Editing a minibinder against a DUF4123 protein

The target is a DUF4123 domain-containing protein from Burkholderiales.

Target sequence: MTAQVEEYLNARQQQTAYPLRLYGLVDGLLYAEGVAGVSLSRSSCCIALFDGTADEALANAGPWLLDCSADRDGHMPALQRMGDSALGCIWIISSYAPEDLAAALRARLDVRMPNGTTALLRYYDARITDDITALLDPAQRAAFFAPVQDWLTQRDGELTRIYQTHGA

Starting binder sequence: MDDLSEETRNEDNLRVIAYPNSETDGYDAHIAIRKKDRNGKLRRLELDLRDITTEEEIDEAIEYLESRIER

Computed backbone of the complex, before any changes:
């Protein structure tokens, strides 16, 4: 059986002249709640985005980027289970290699409020990611999504498109 | 402008939890807002403020988020 997101990727790849990769993005705390008995471990395919940041001490409960194109750690079944739940998961389609996408996403975690306060942008929570990115003005939105071709959520089995690069 | 302490605000459309930052003398704050935008769509926003020292910083963040929802 081909997962709904894999069919989506195949269709996008047919429209795109360069290789595309599939990634999962999950909140580590919600993942632990939603997929009992499966834990995230750091590997070349499984990157804790808080590593190397001021939030490193919280990395296990923070955002994790999972390389699903290689899927060497076998994360696809757990991500699909998250997508079937009310908690959901995020799917990202990008031409970036895992390390490059992780660096780009890591750079997008902190935002400066108008009063100078640093805030964590919880774009990695599938339940609110659409609302969070709607806060951005058009220029900020274009900059935010620059590293990705598609940003999808899947909740209760429903795959929803949040962002798609126009084909040019 | 009031100095921060540990606090919780819990209202129908707003929840704020402020707690000591583990690395500094300041506080972190979790803010969750639910509010309808200009088109009547319910928006749910959650942000975490880092290393703040005043209630004013929380109130300014809430005001900013509400103004962005209403745009």
């Amino acid at each position: 059986m081909t997962a709904q997101v894999e069919e989506y990727l195949n269709a996008r790849q047919q429209q795109t002249a360069y290789p595309l990769r599939l990634y999962g993005l999950v909140d580590g705390l919600l993942y632990a709640e939603g997929v009992a008995g499966v834990s995230l471990s750091r590997s070349s395919c499984c990157i804790a985005l808080f590593d190397g940041t001021a939030d490193e001490a919280l990395a296990n409960a923070g955002p994790w980027l999972l390389d699903c194109s290689a899927d060497r750690d076998g994360h696809m079944p757990a991500l699909q289970r998250m997508g079937d739940s009310a908690l959901g998961c995020i799917w990202i389609i990008s031409s970036y290699a895992p390390e490059d996408l992780a660096a780009a996403l890591r750079a997008r975690l902190d935002v400066r409020m108008p009063n100078g306060t640093t805030a964590l942008l919880r774009y990695y929570d599938a339940r609110i990611t659409d609302d969070i990115t709607a806060l951005l003005d058009p220029a900020q939105r274009a900059a935010f999504f620059a590293p990705v071709q598609d940003w999808l959520t899947q909740r209760d089995g429903e795959l929803t498109r949040i962002y798609q690069t126009h084909g040019a | 402008m009031d100095d921060l302490s540990e606090e919780t605000r819990n209202e129908d459309n707003l929840r704020v939890i402020a707690y000591p930052n583990s690395e500094t003398d300041g506080y972190d704050a979790h803010i969750a807002i639910r509010k309808k935008d200009r088109n009547g769509k319910l928006r749910r926003l959650e942000l975490d403020l880092r290393d703040i020292t005043t209630e004013e910083e929380i109130d300014e963040a809430i005001e900013y988020l509400e103004s962005r929802i209403e745009r």

All structures and binding outcomes here are computational predictions, and none has been measured.

Trial 1. The predicted effect of R to Y at binder position 44, judged against the working design (the best so far, initially the starting binder), is weaker binding. Tyrosine keeps this strand position's backbone hydrogen bond to target D131 and removes a positive charge near target R127. However, both it and binder E46 lose contact with target I128, so the ring may fit poorly here.

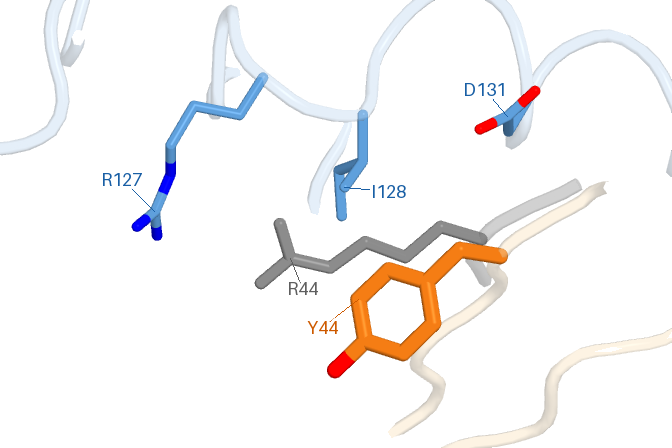
R to Y at position 44 beside target R127, I128 and D131, with the old side chain gray, the new one orange and target residues blue. Only one of the repeated predictions is pictured each time, with dashes for its possible hydrogen bonds; the description keeps to bonds found in a majority of the models.

Trial 2. With R to L at helix position 68, the modelled interaction is undermined. Arginine rests against target L135 and hydrogen-bonds to its backbone, whereas leucine only grazes it. Binder E46 gains a salt bridge to target R122, but binder L49 and R50 lose contacts with target T117 and T118. These strand losses may contribute to the decline.

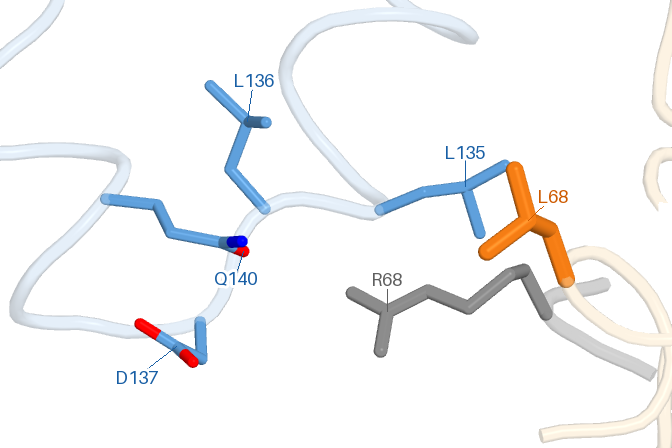
R to L at position 68, near target L135, L136, D137 and Q140.

Trial 3. Per the model, E to Q at helix position 60 probably leaves affinity about the same. Both side chains lie against target N115 and hydrogen-bond to it, suggesting that the charge is dispensable.

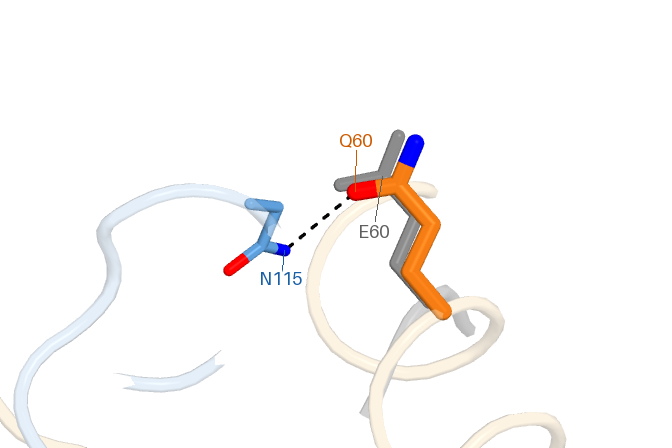
E to Q at position 60, beside target N115.

Trial 4. The predicted effect of R to Y at position 43 with L to N at position 49 is a large reduction in binding. The variant has no reliable bound pose. These strand edits remove an arginine that pairs with target D131 and a leucine that touches target T117, and their effects cannot be separated.

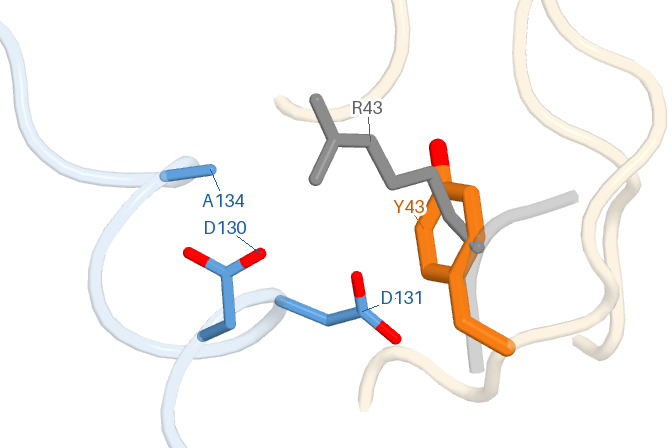
R to Y at position 43, overlaid on the earlier design's pose, near target D130, D131 and A134.

Trial 5. Due to A to V at helix position 61, the computed interaction is reinforced. Alanine scarcely reaches target M113, while valine packs against it, plausibly filling a hydrophobic gap. Binder L47 gives up M113, binder L49 moves from target T117 to A119, and binder E57 gains a backbone hydrogen bond to target N115 and packing against T117. V61 joins the working design.

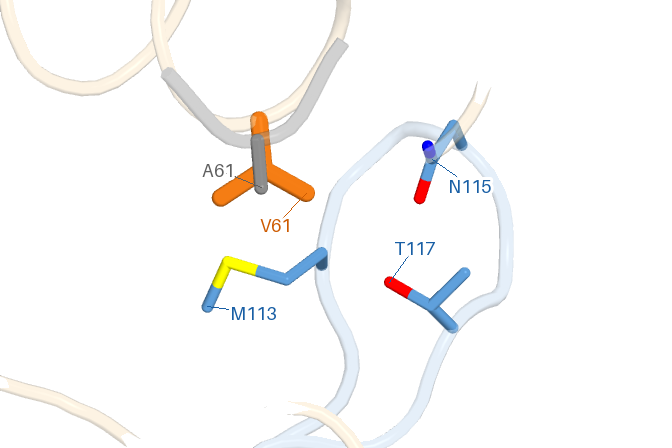
A to V at position 61, near target M113, N115 and T117.

Trial 6. R to E at position 44 is expected to make little difference to affinity. As with tyrosine, the backbone bond to target D131 survives and this position's packing against target I128 goes. That lost packing alone therefore seems insufficient to explain trial 1, and relieving the repulsion from target R127 brings no net gain.

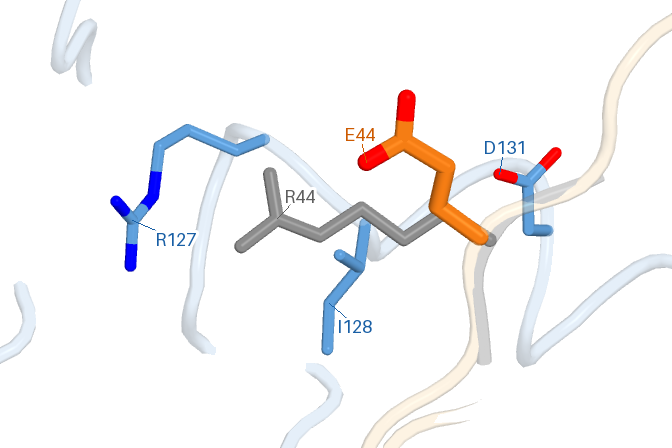
R to E at position 44, beside target R127, I128 and D131.

Trial 7. The computed effect of I to L at helix position 69 is neutral. Leucine settles against target L135, which isoleucine only brushes. Binder L45 meanwhile loses target I132 and binder Y64 loses target M113, so the gain and losses may cancel.

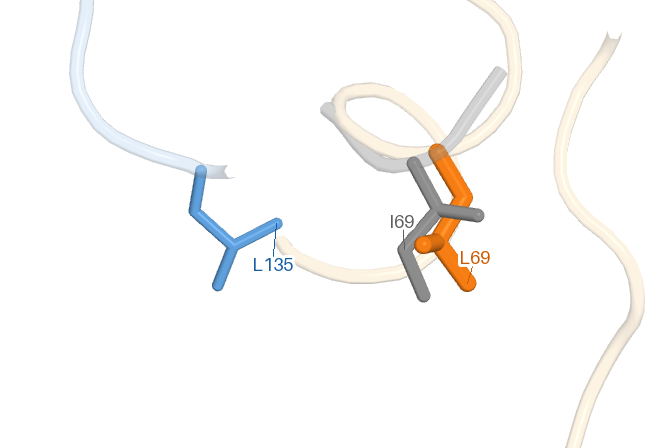
I to L at position 69, beside target L135.

Trial 8. With R to F at position 44 and L to Q at position 49, the predicted interaction is severely undermined. Phenylalanine retains only the backbone bond to target D131, and glutamine trades packing on target A119 for a hydrogen bond to target T117. The pose shifts, and binder I52 leaves T117. An aromatic residue at 44, a polar one at 49, or both could be responsible.

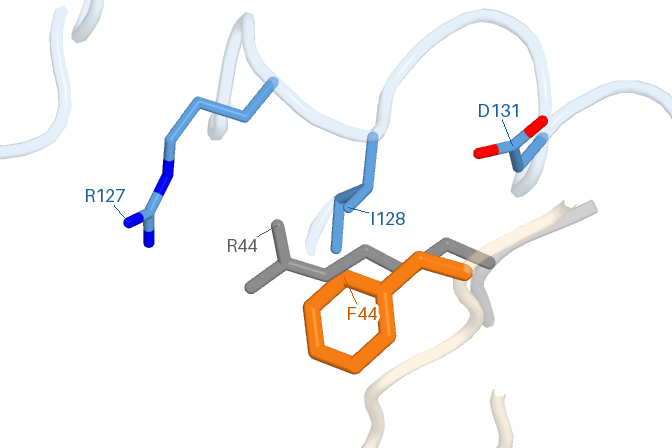
R to F at position 44, beside target R127, I128 and D131.

Trial 9. Per the model, L to M at strand position 47 has little effect on affinity. Flexible methionine packs against target M113 and A119, where leucine makes only glancing contacts nearby. Binder L49 gains target T117 as binder E57 loses it. The added packing brings no clear benefit, and L47 stays.

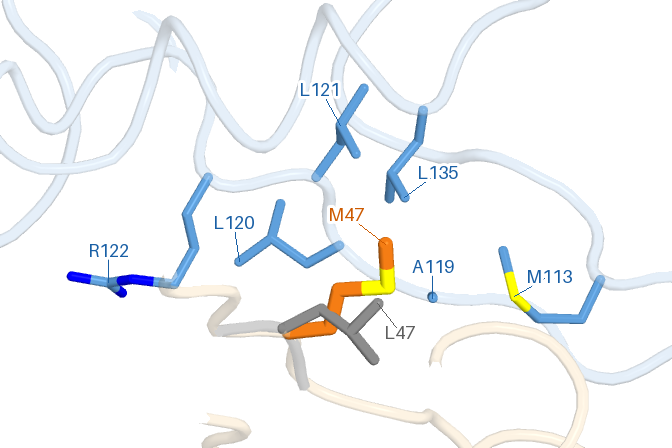
L to M at position 47, among target M113, A119, L120, L121, R122 and L135.

Trial 10. The predicted effect of R to G at strand position 50 is a reduction in binding. Glycine preserves the backbone pairing with target T118 but cannot form arginine's salt bridges to target D55 and D110. These acids probably reward a positive side chain, and glycine may also loosen the strand.

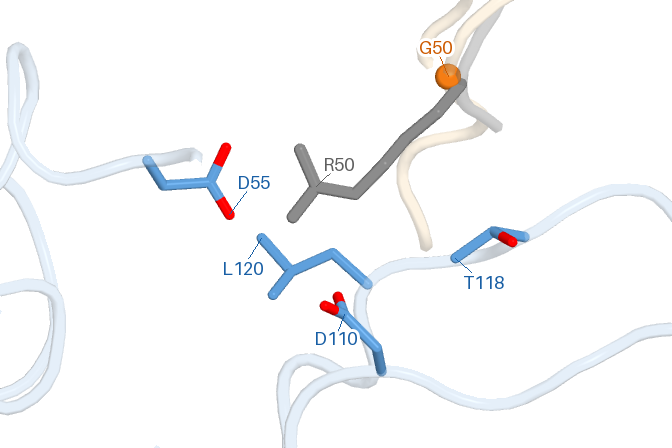
R to G at position 50, near target D55, D110, T118 and L120.

Trial 11. Due to T to V at position 8 with V to A at position 61, the modelled interaction weakens. Position 8, on another strand, makes no stable target contact with either residue. Alanine at 61 again barely reaches target M113, and binder E57 loses its backbone bond to target N115, although binder L47 regains M113. Trial 5 points to position 61 as the likely cause.

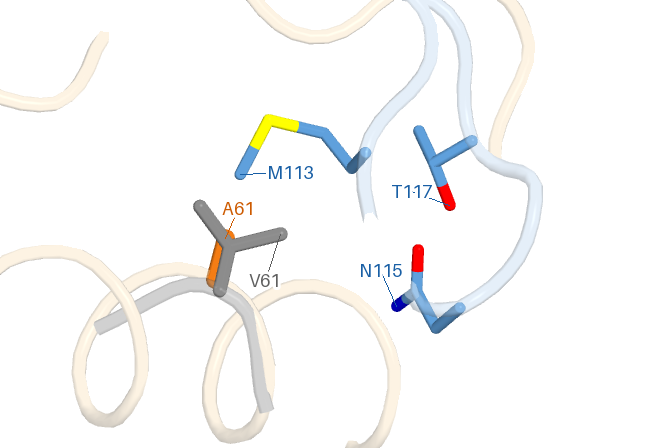
V to A at position 61, near target M113, N115 and T117.

Trial 12. R to K at position 43 is predicted to leave affinity roughly unchanged. Lysine keeps both the packing and the salt bridge with target D131, so either positive side chain appears to serve. Elsewhere, binder K41 loses its salt bridge to target D130, while binder L65 gains contact with target L135.

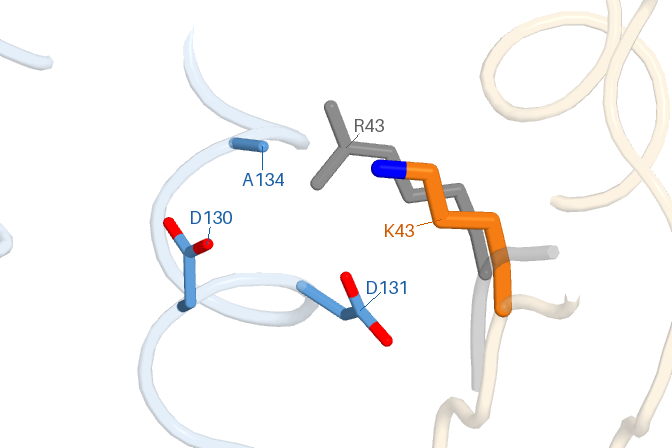
R to K at position 43, near target D130, D131 and A134.

Trial 13. The computed effect of V to Y at position 61 is a large loss of binding. No dependable pose emerges, so tyrosine's contacts are unknown. The space beside target M113 probably takes a side chain larger than alanine but cannot hold a phenolic ring.

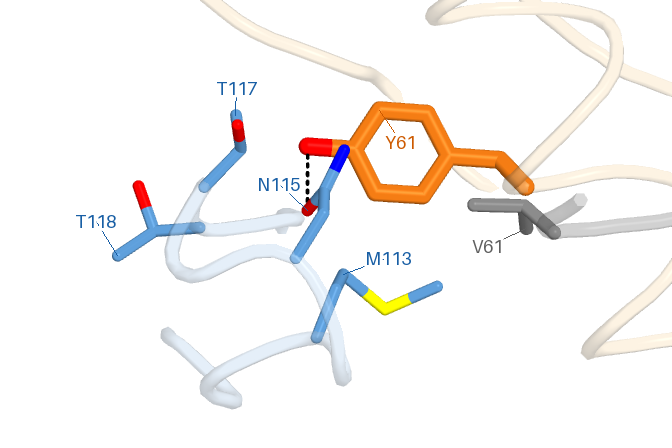
V to Y at position 61, near target M113, N115, T117 and T118.

Trial 14. With R to L at position 68, now made alongside V61, the predicted interaction is essentially undisturbed. The hydrogen bond to the backbone of target L135 disappears again, but this time leucine packs against L135 and the strand contacts hold. The cost of this edit seems to depend on the surrounding design.

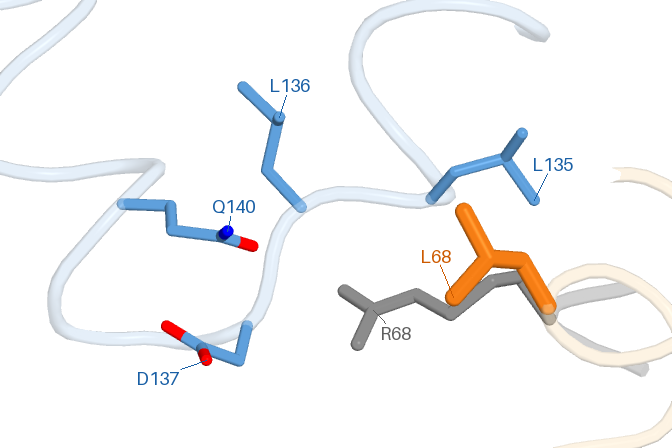
R to L at position 68, near target L135, L136, D137 and Q140.

Trial 15. Per the model, D to T at strand position 48 probably boosts affinity. Threonine gives up the salt bridge to target R122, keeps the backbone pairing with target L120 and adds packing against that leucine. Binder R50 also gains packing on target D110. Threonine's branched side chain favors strands and offers a methyl group, which together may outweigh the lost charge pair. T48 is carried forward.

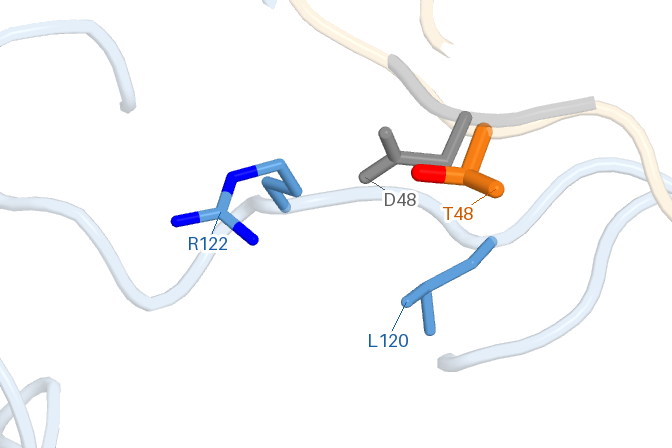
D to T at position 48, beside target L120 and R122.

Trial 16. The predicted effect of L to G at position 47 is weaker binding. In the working design, leucine packs against target A119, whereas glycine just skims target L120. Binder E46 gains a backbone hydrogen bond and a salt bridge to target R122, but these do not compensate. Since methionine is tolerated, the position seems to need hydrophobic bulk.

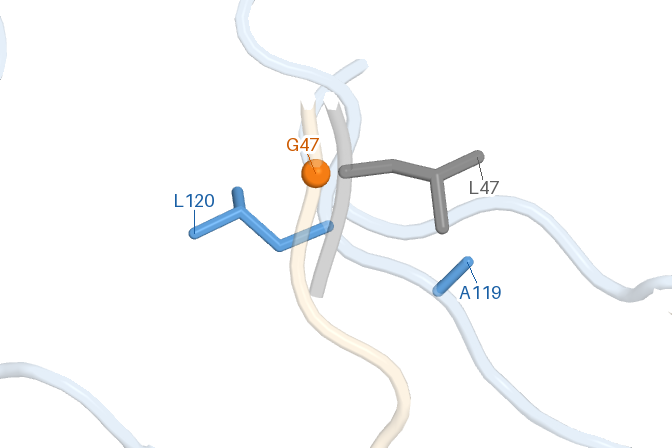
L to G at position 47, beside target A119 and L120.

Trial 17. Due to E to Y at position 7 with L to V at position 45, the computed interaction is reinforced. Loop position 7 has no lasting target contact before or after. Valine at 45 keeps target D131 and L135 but loses I132, while binder R50 gains packing on target T118. Valine's preference for strands may help, but the contacts do not clearly explain the gain, and neither edit is tested alone. Both enter the working design.

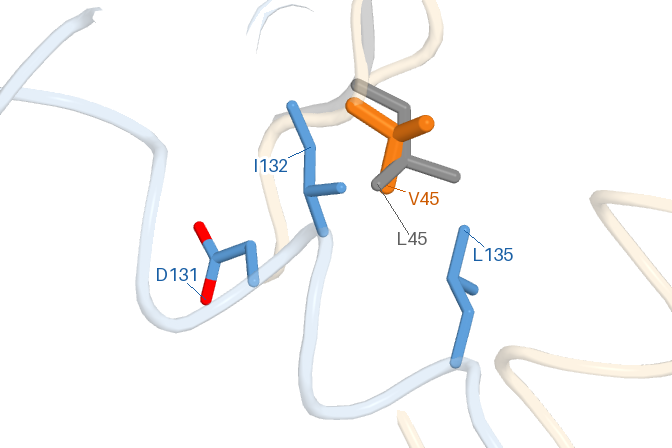
L to V at position 45, near target D131, I132 and L135.

Trial 18. E to Q at helix position 57 is expected to leave affinity about the same. The backbone hydrogen bond to target N115 and the packing against target T117 both persist, and neither requires a negative charge. The working design keeps E57.

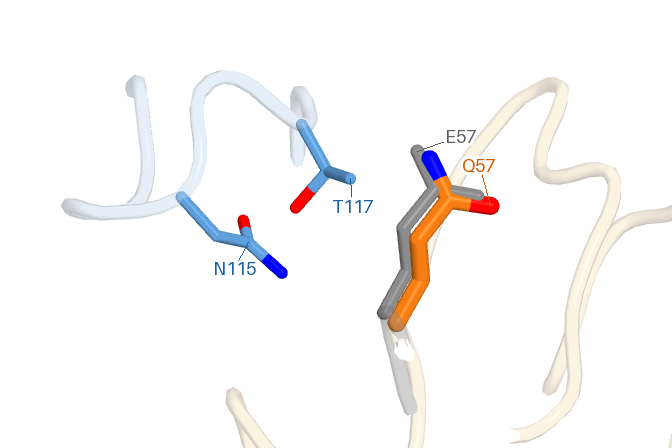
E to Q at position 57, beside target N115 and T117.

The best design overall comes from trial 17 and carries Y7, V45, T48 and V61. It is predicted to bind far better than the starting binder, with a confidently modelled interface.

Final binder sequence: MDDLSEYTRNEDNLRVIAYPNSETDGYDAHIAIRKKDRNGKLRRVELTLRDITTEEEIDEVIEYLESRIER

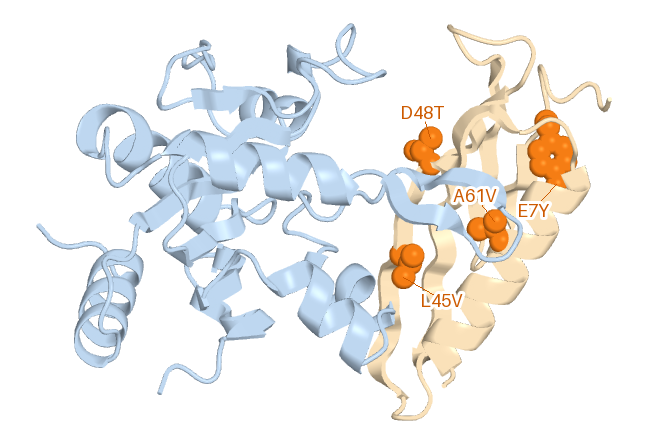
The final complex, with the target pale blue, the binder pale orange and side chains that differ from the start shown as orange spheres.

For this target, the predictions favor a binder strand whose backbone pairs with target L120 and T118 through positions 48 and 50. Threonine suits 48 better than aspartate, leucine or methionine suits 47, and valine at 45 sits against target D131 and L135. Positive side chains flank this stretch: arginine at 50 meets target D55 and D110, arginine or lysine at 43 meets D131, and K41 meets D130.

On the binder's helix, the predictions favor a compact hydrophobic residue, valine, at 61 against target M113, with Y64 covering target M113 and P114. Glutamate or glutamine serves at 57 and 60 near target N115. Arginine at 68 holds target L135, and leucine matches it in only one of the two settings tried.

The predictions disfavor glycine at 47 or 50, alanine or tyrosine at 61, and tyrosine at 44. Polar residues at 49 are also suspect, although they appear only alongside an aromatic edit at 43 or 44.